Our target was the ApaG protein from Deinococcus, with this sequence: MVRSMSVIVQVTPEFRPDASRTGLYVFSYHIRLENLLPVRIQLMARHWVIEEAQGETTVVEGEGVIGLQPVIESGASFEYSSWVQVKRLPAFMRGHYLCLNAEHEPFQVNIPMFTLRLPGEVLN

The site lay mostly along beta strands, where hydrophobic side chains sat beside histidines and glutamates.

The starting binder was a nanobody: QVQLQESGGGLVQAGGSLRLSCVASGRIDSNTLMVWFRQAPGKERKFVAAILGSGADYAESVKGRFTISRDNAKNTVHLQMNSLKPEDTAVYYCHSTDISDMKDYWGKGTQVTVSS

Numbering ran sequentially along each chain, without an antibody scheme. All structures and binding effects were computed, and confirming them would take experiments.

The first round put asparagine in place of Ser54 and isoleucine in place of Gly55 in the binder's CDR2, with leucine for Ile99 and methionine for Ser100 in CDR3. For this variant, predicted binding deteriorated sharply. Ser54, Ile99 and Ser100 had hydrogen-bonded to the target's Glu63, His96 and Glu61, respectively. No reliable pose emerged, and no single mutation could be blamed.

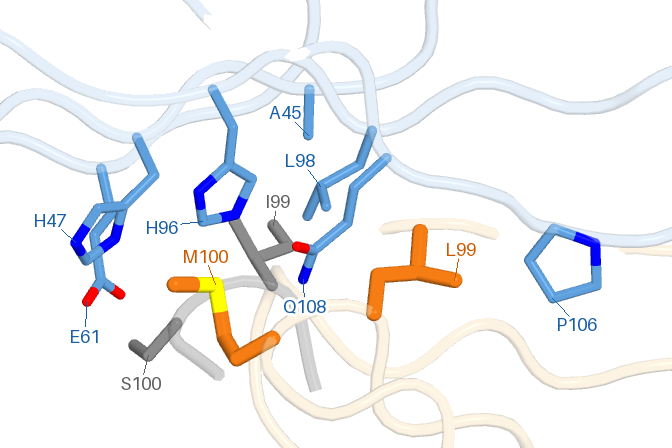
Leucine for Ile99 and methionine for Ser100 near target Glu61 and His96, with old side chains gray, new ones orange and target residues blue. The close-ups each come from a single predicted structure, whose polar contacts are dashed; the description keeps to bonds found in a majority of the models.

Round two tried arginine in place of Gly55 alone. With it, the model said, the target would be held more tightly. Glycine had only grazed target Glu63, whereas arginine packed against target Gln69 and hydrogen-bonded to it, so its reach probably helped. This became the incumbent, the best design so far.

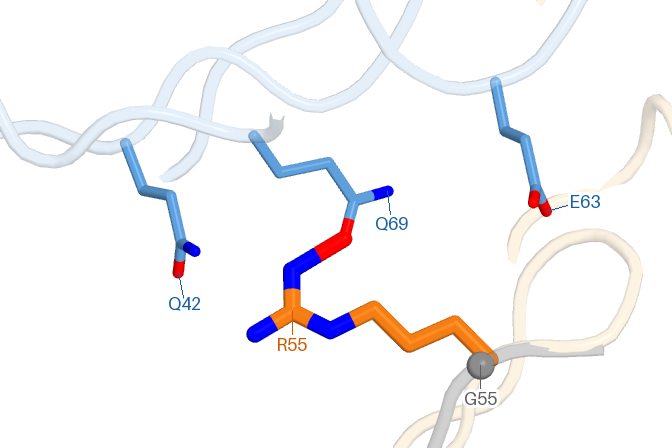
Arginine for Gly55, near target Glu63 and Gln69.

Round three entered tyrosine in place of Asp57 in CDR2. The computed verdict was a badly impaired binder. Aspartate had made only marginal contact with target His104 in the incumbent, and the variant could not be placed confidently, leaving the drop unexplained.

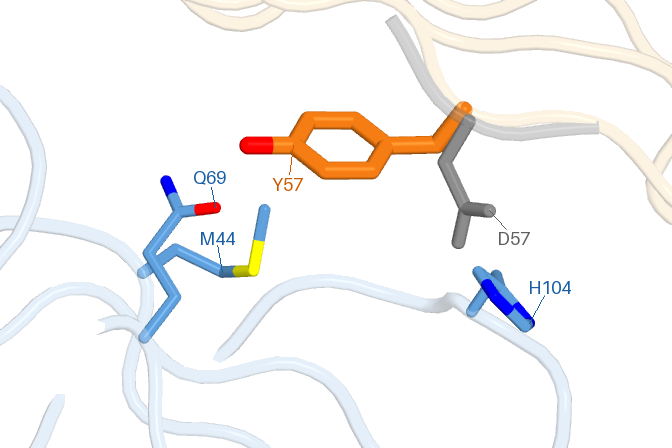
Tyrosine for Asp57, laid onto the earlier pose near target Met44, Gln69 and His104.

Round four combined tyrosines in place of Gly53 and Asp57 in CDR2 with valine for Thr97 and serine for Asp98 in CDR3. When these went in, predicted affinity rose, and all four were carried forward. Tyr53 lay against target Gly62 and Glu63, where glycine had offered almost nothing. Tyr57 packed against target Met44 and hydrogen-bonded to Gln69. Val97 kept threonine's contact with target Pro106 but not Leu98, while binder position 98 still had no steady partner. Tyr57 had fared badly alone, so its effect apparently depended on its companions.

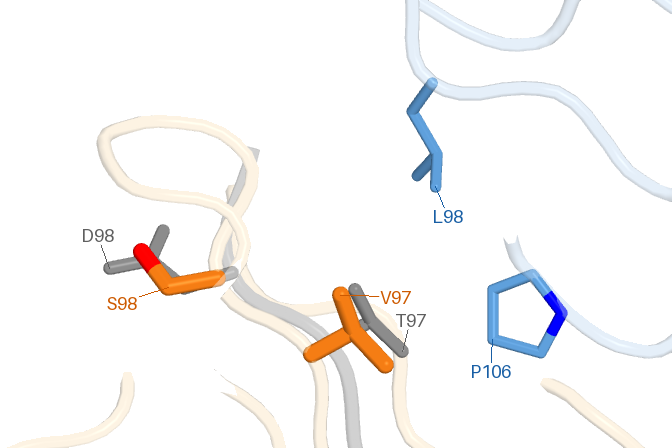
Valine for Thr97 and serine for Asp98, near target Leu98 and Pro106.

For round five, glutamate in place of Tyr53, the takeaway was that modelled binding deteriorated. Glutamate gained hydrogen bonds to target Glu63 but lost the packing on Gly62. It also brought two negative charges together, which may have outweighed those bonds.

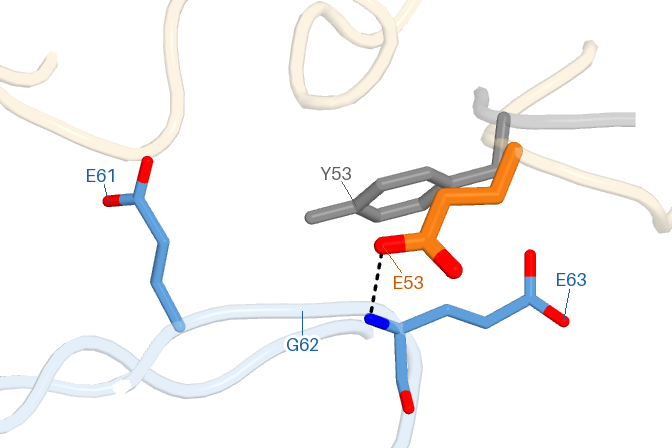
Glutamate for Tyr53, near target Glu61, Gly62 and Glu63.

For round six's variant, tyrosine in place of Val97, predicted binding deteriorated greatly. The ring kept target Pro106, reached Leu98 and hydrogen-bonded to Gln108, but the binder's Met102 lost its hold on target Leu98 and Phe107. The bulkier residue may have crowded out a valuable neighbour.

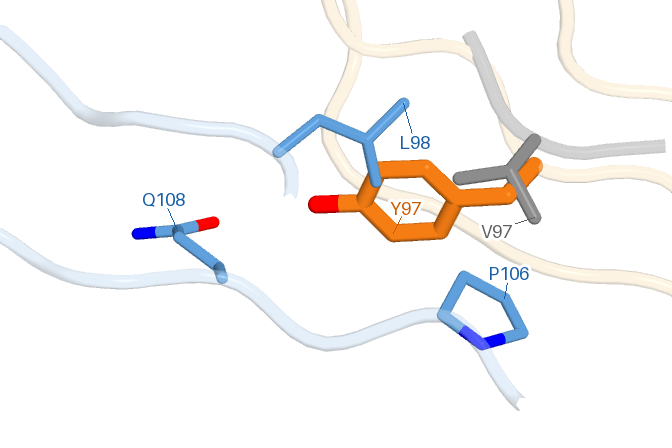
Tyrosine for Val97, near target Leu98, Pro106 and Gln108.

Round seven put valine in place of Ile99, and the target was expected to be held more tightly. Valine preserved the packing on target Ala45 and the backbone hydrogen bond to His96, and added contact with Glu61. The binder's Val97 also regained target Leu98, suggesting that one less carbon let CDR3 settle better. This became the incumbent.

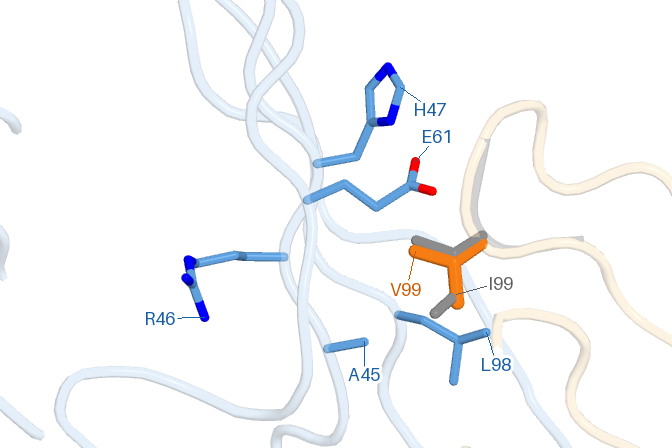
Valine for Ile99, near target Ala45, Glu61 and Leu98.

Round eight's entry was arginine in place of Tyr53, and the predicted verdict was a severely impaired binder. Despite its charge, arginine only packed against target Glu63, forming no salt bridge and losing Gly62. Meanwhile the binder's Asp29 came close to the similarly charged target Glu61.

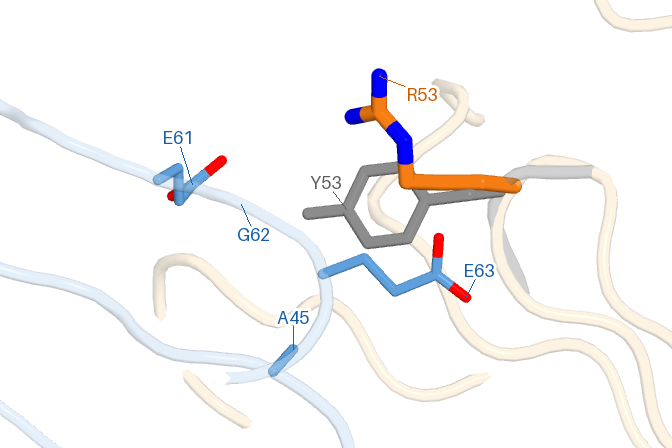
Arginine for Tyr53, near target Glu61, Gly62 and Glu63.

Round nine brought valine in place of Leu52, asparagine for Tyr53, tryptophan for Arg55 and leucine for Val97. With these in the binder, computed affinity fell steeply. In the incumbent, Arg55 by now had a salt bridge to target Glu63, which tryptophan could not supply. But with three packing residues also changed and no dependable pose, the cause stayed open.

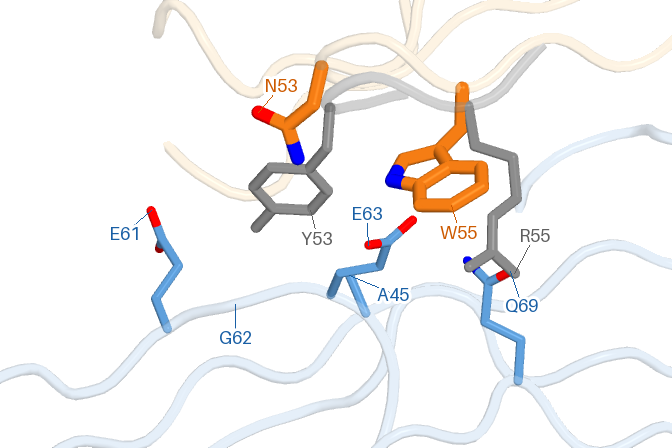
Tryptophan for Arg55 and asparagine for Tyr53, laid onto the earlier pose near target Glu63 and Gln69.

The upshot of round ten, tryptophan in place of Met102 in CDR3, was that predicted binding deteriorated badly. Methionine had nestled among target His96, Leu98, Phe107 and Gln108. Tryptophan traded His96 for Pro106, and the binder's Val97 and Val99 lost target Leu98 and Glu61, respectively. A flexible chain seemed to fit better than a broad, rigid ring.

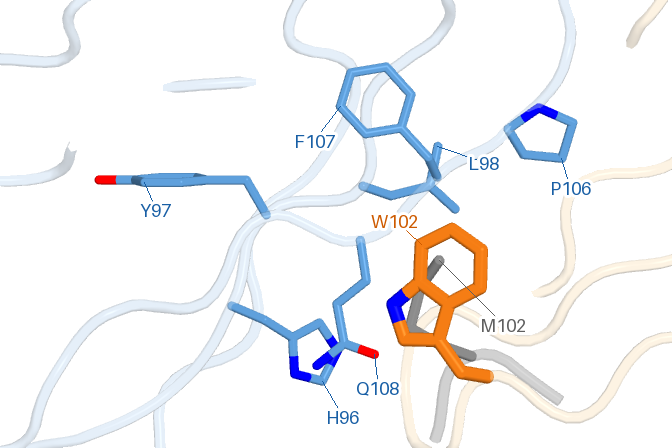
Tryptophan for Met102, near target His96, Leu98, Phe107 and Gln108.

For round eleven's variant, glutamine in place of Tyr53, binding probably weakened, according to the model. Glutamine touched target Glu63 but not Gly62, and the binder's Tyr57 lost its hydrogen bond to target Gln69. Since glutamine is neutral, charge alone seemed unlikely to explain the preference for tyrosine.

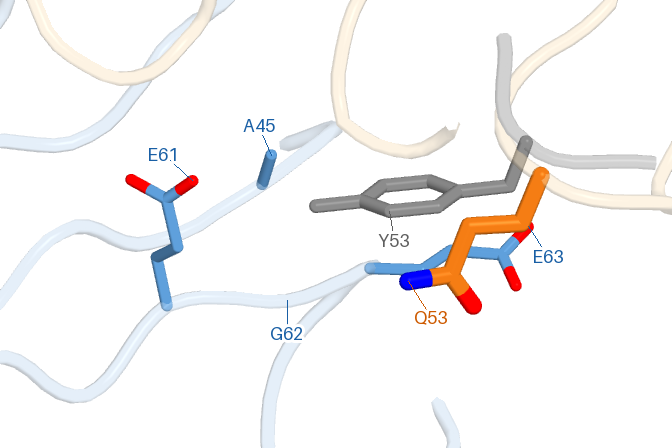
Glutamine for Tyr53, near target Gly62 and Glu63.

Round twelve offered tryptophan in place of Leu52 in CDR2. Had it been adopted, the prediction ran, the target would have been held far more weakly. Leucine had rested against target Met44. Tryptophan may have been too large, though there was no trustworthy pose to show it.

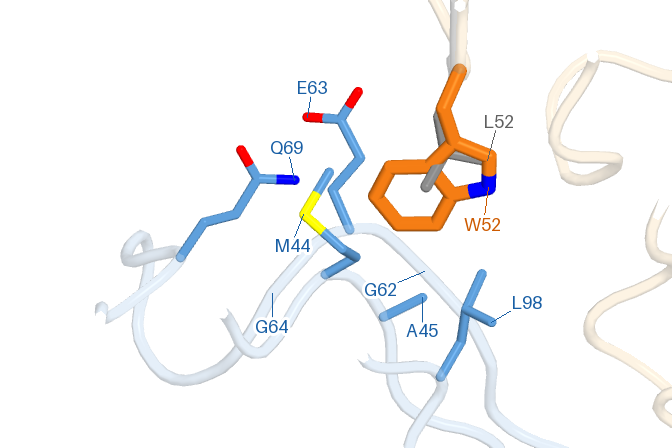
Tryptophan for Leu52, near target Met44, Ala45 and Glu63.

Round thirteen entered glutamine in place of Tyr53, leucine for Tyr57, histidine for Ser100 and valine for Met102. The computed verdict was an impaired binder. Where serine had merely brushed the target, histidine packed against its His47 and made backbone hydrogen bonds to its Glu61 and His96. However, Gln53 lost target Gly62, Val102 lost target His96, and both hydrogen bonds to target Gln69 disappeared. Together the losses apparently outweighed the gains.

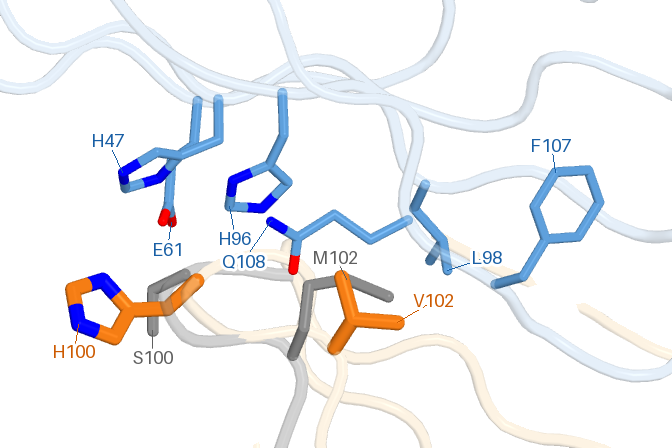
Valine for Met102 and histidine for Ser100, near target His47, Glu61, His96 and Phe107.

Round fourteen put aspartate in place of Asn31 and tryptophan in place of Leu33 in CDR1, with asparagines for Tyr53 and Arg55. When these went in, predicted affinity plunged. Asn31 had hydrogen-bonded to target Glu61, which aspartate might repel, and Leu33 had leaned on target Leu98 and Pro106. Without a credible pose, the four effects could not be separated.

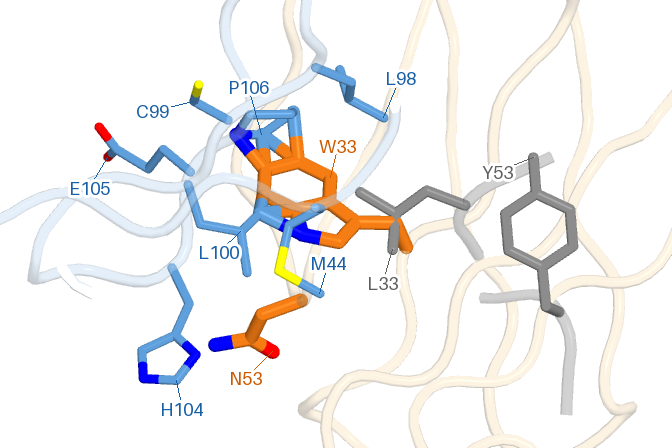
Tryptophan for Leu33 and asparagine for Tyr53, with target Met44, Leu98 and Pro106.

The takeaway from round fifteen, tyrosine in place of Leu33, was that modelled binding held about steady. Tyrosine kept target Pro106 and exchanged Leu98 for Leu100, while the binder's Leu52 and Val97 lost target Met44 and Leu98, respectively. The new packing perhaps offset the losses, and the incumbent stayed.

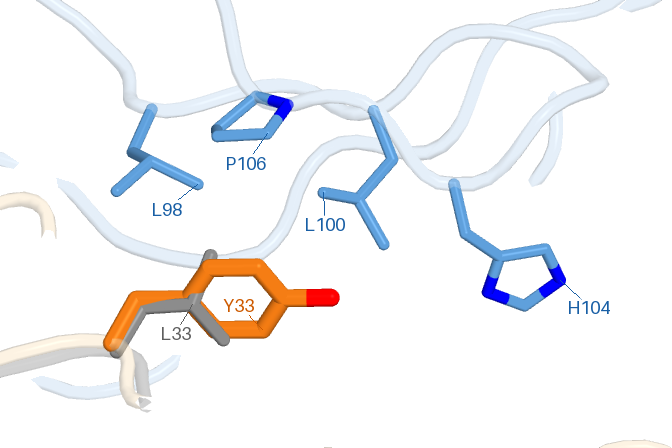
Tyrosine for Leu33, near target Leu98, Leu100 and Pro106.

For round sixteen's variant, proline in place of Leu52, predicted binding deteriorated severely. Proline still touched target Met44, but the binder's Arg55 lost its salt bridge to target Glu63 and its hydrogen bond to Gln69. Proline's constrained backbone may have reshaped CDR2.

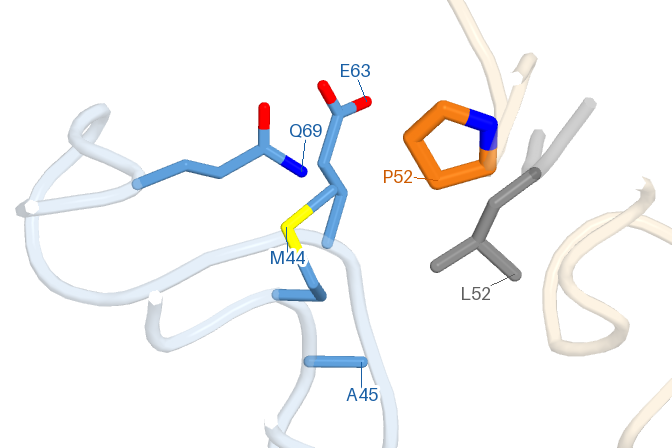
Proline for Leu52, near target Met44, Glu63 and Gln69.

The best design overall was therefore the one from round seven, carrying Tyr53, Arg55, Tyr57, Val97, Ser98 and Val99. It was predicted to bind far better than the start, through a confidently modelled interface.

Its sequence was: QVQLQESGGGLVQAGGSLRLSCVASGRIDSNTLMVWFRQAPGKERKFVAAILYSRAYYAESVKGRFTISRDNAKNTVHLQMNSLKPEDTAVYYCHSVSVSDMKDYWGKGTQVTVSS

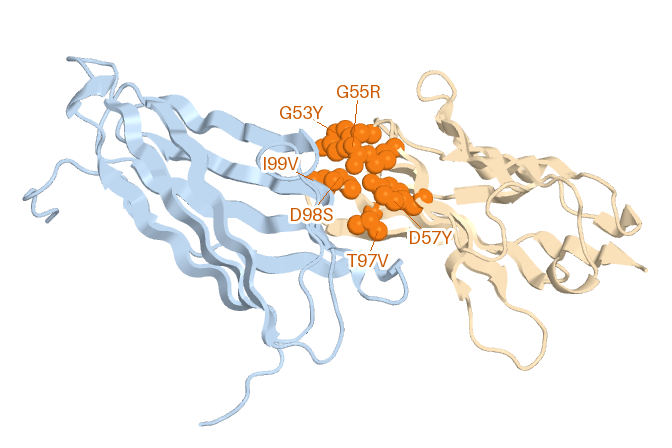
The whole final complex, with the target pale blue, the binder pale orange and side chains that differ from the start as orange spheres.

So what did this target want? In CDR3, the predictions favored modest hydrophobic side chains: Val97 against target Leu98 and Pro106, Val99 against target Ala45 and Glu61, and flexible Met102 among target His96, Leu98, Phe107 and Gln108. In CDR2, they favored Leu52 on target Met44, the ring of Tyr53 over target Gly62 and Glu63, and long, positive Arg55 reaching target Glu63 and Gln69. Tyr57 bridged target Met44 and Gln69, but was favored only alongside other mutations. The binder's Asn31, Phe47, His95 and Leu33 completed the interface, the last tolerating tyrosine.

The predictions argued against large rings at binder positions 52, 97 and 102, proline at 52, and glutamate, glutamine or arginine at 53. More generally, they tended to favor new contacts that left the neighbouring ones intact.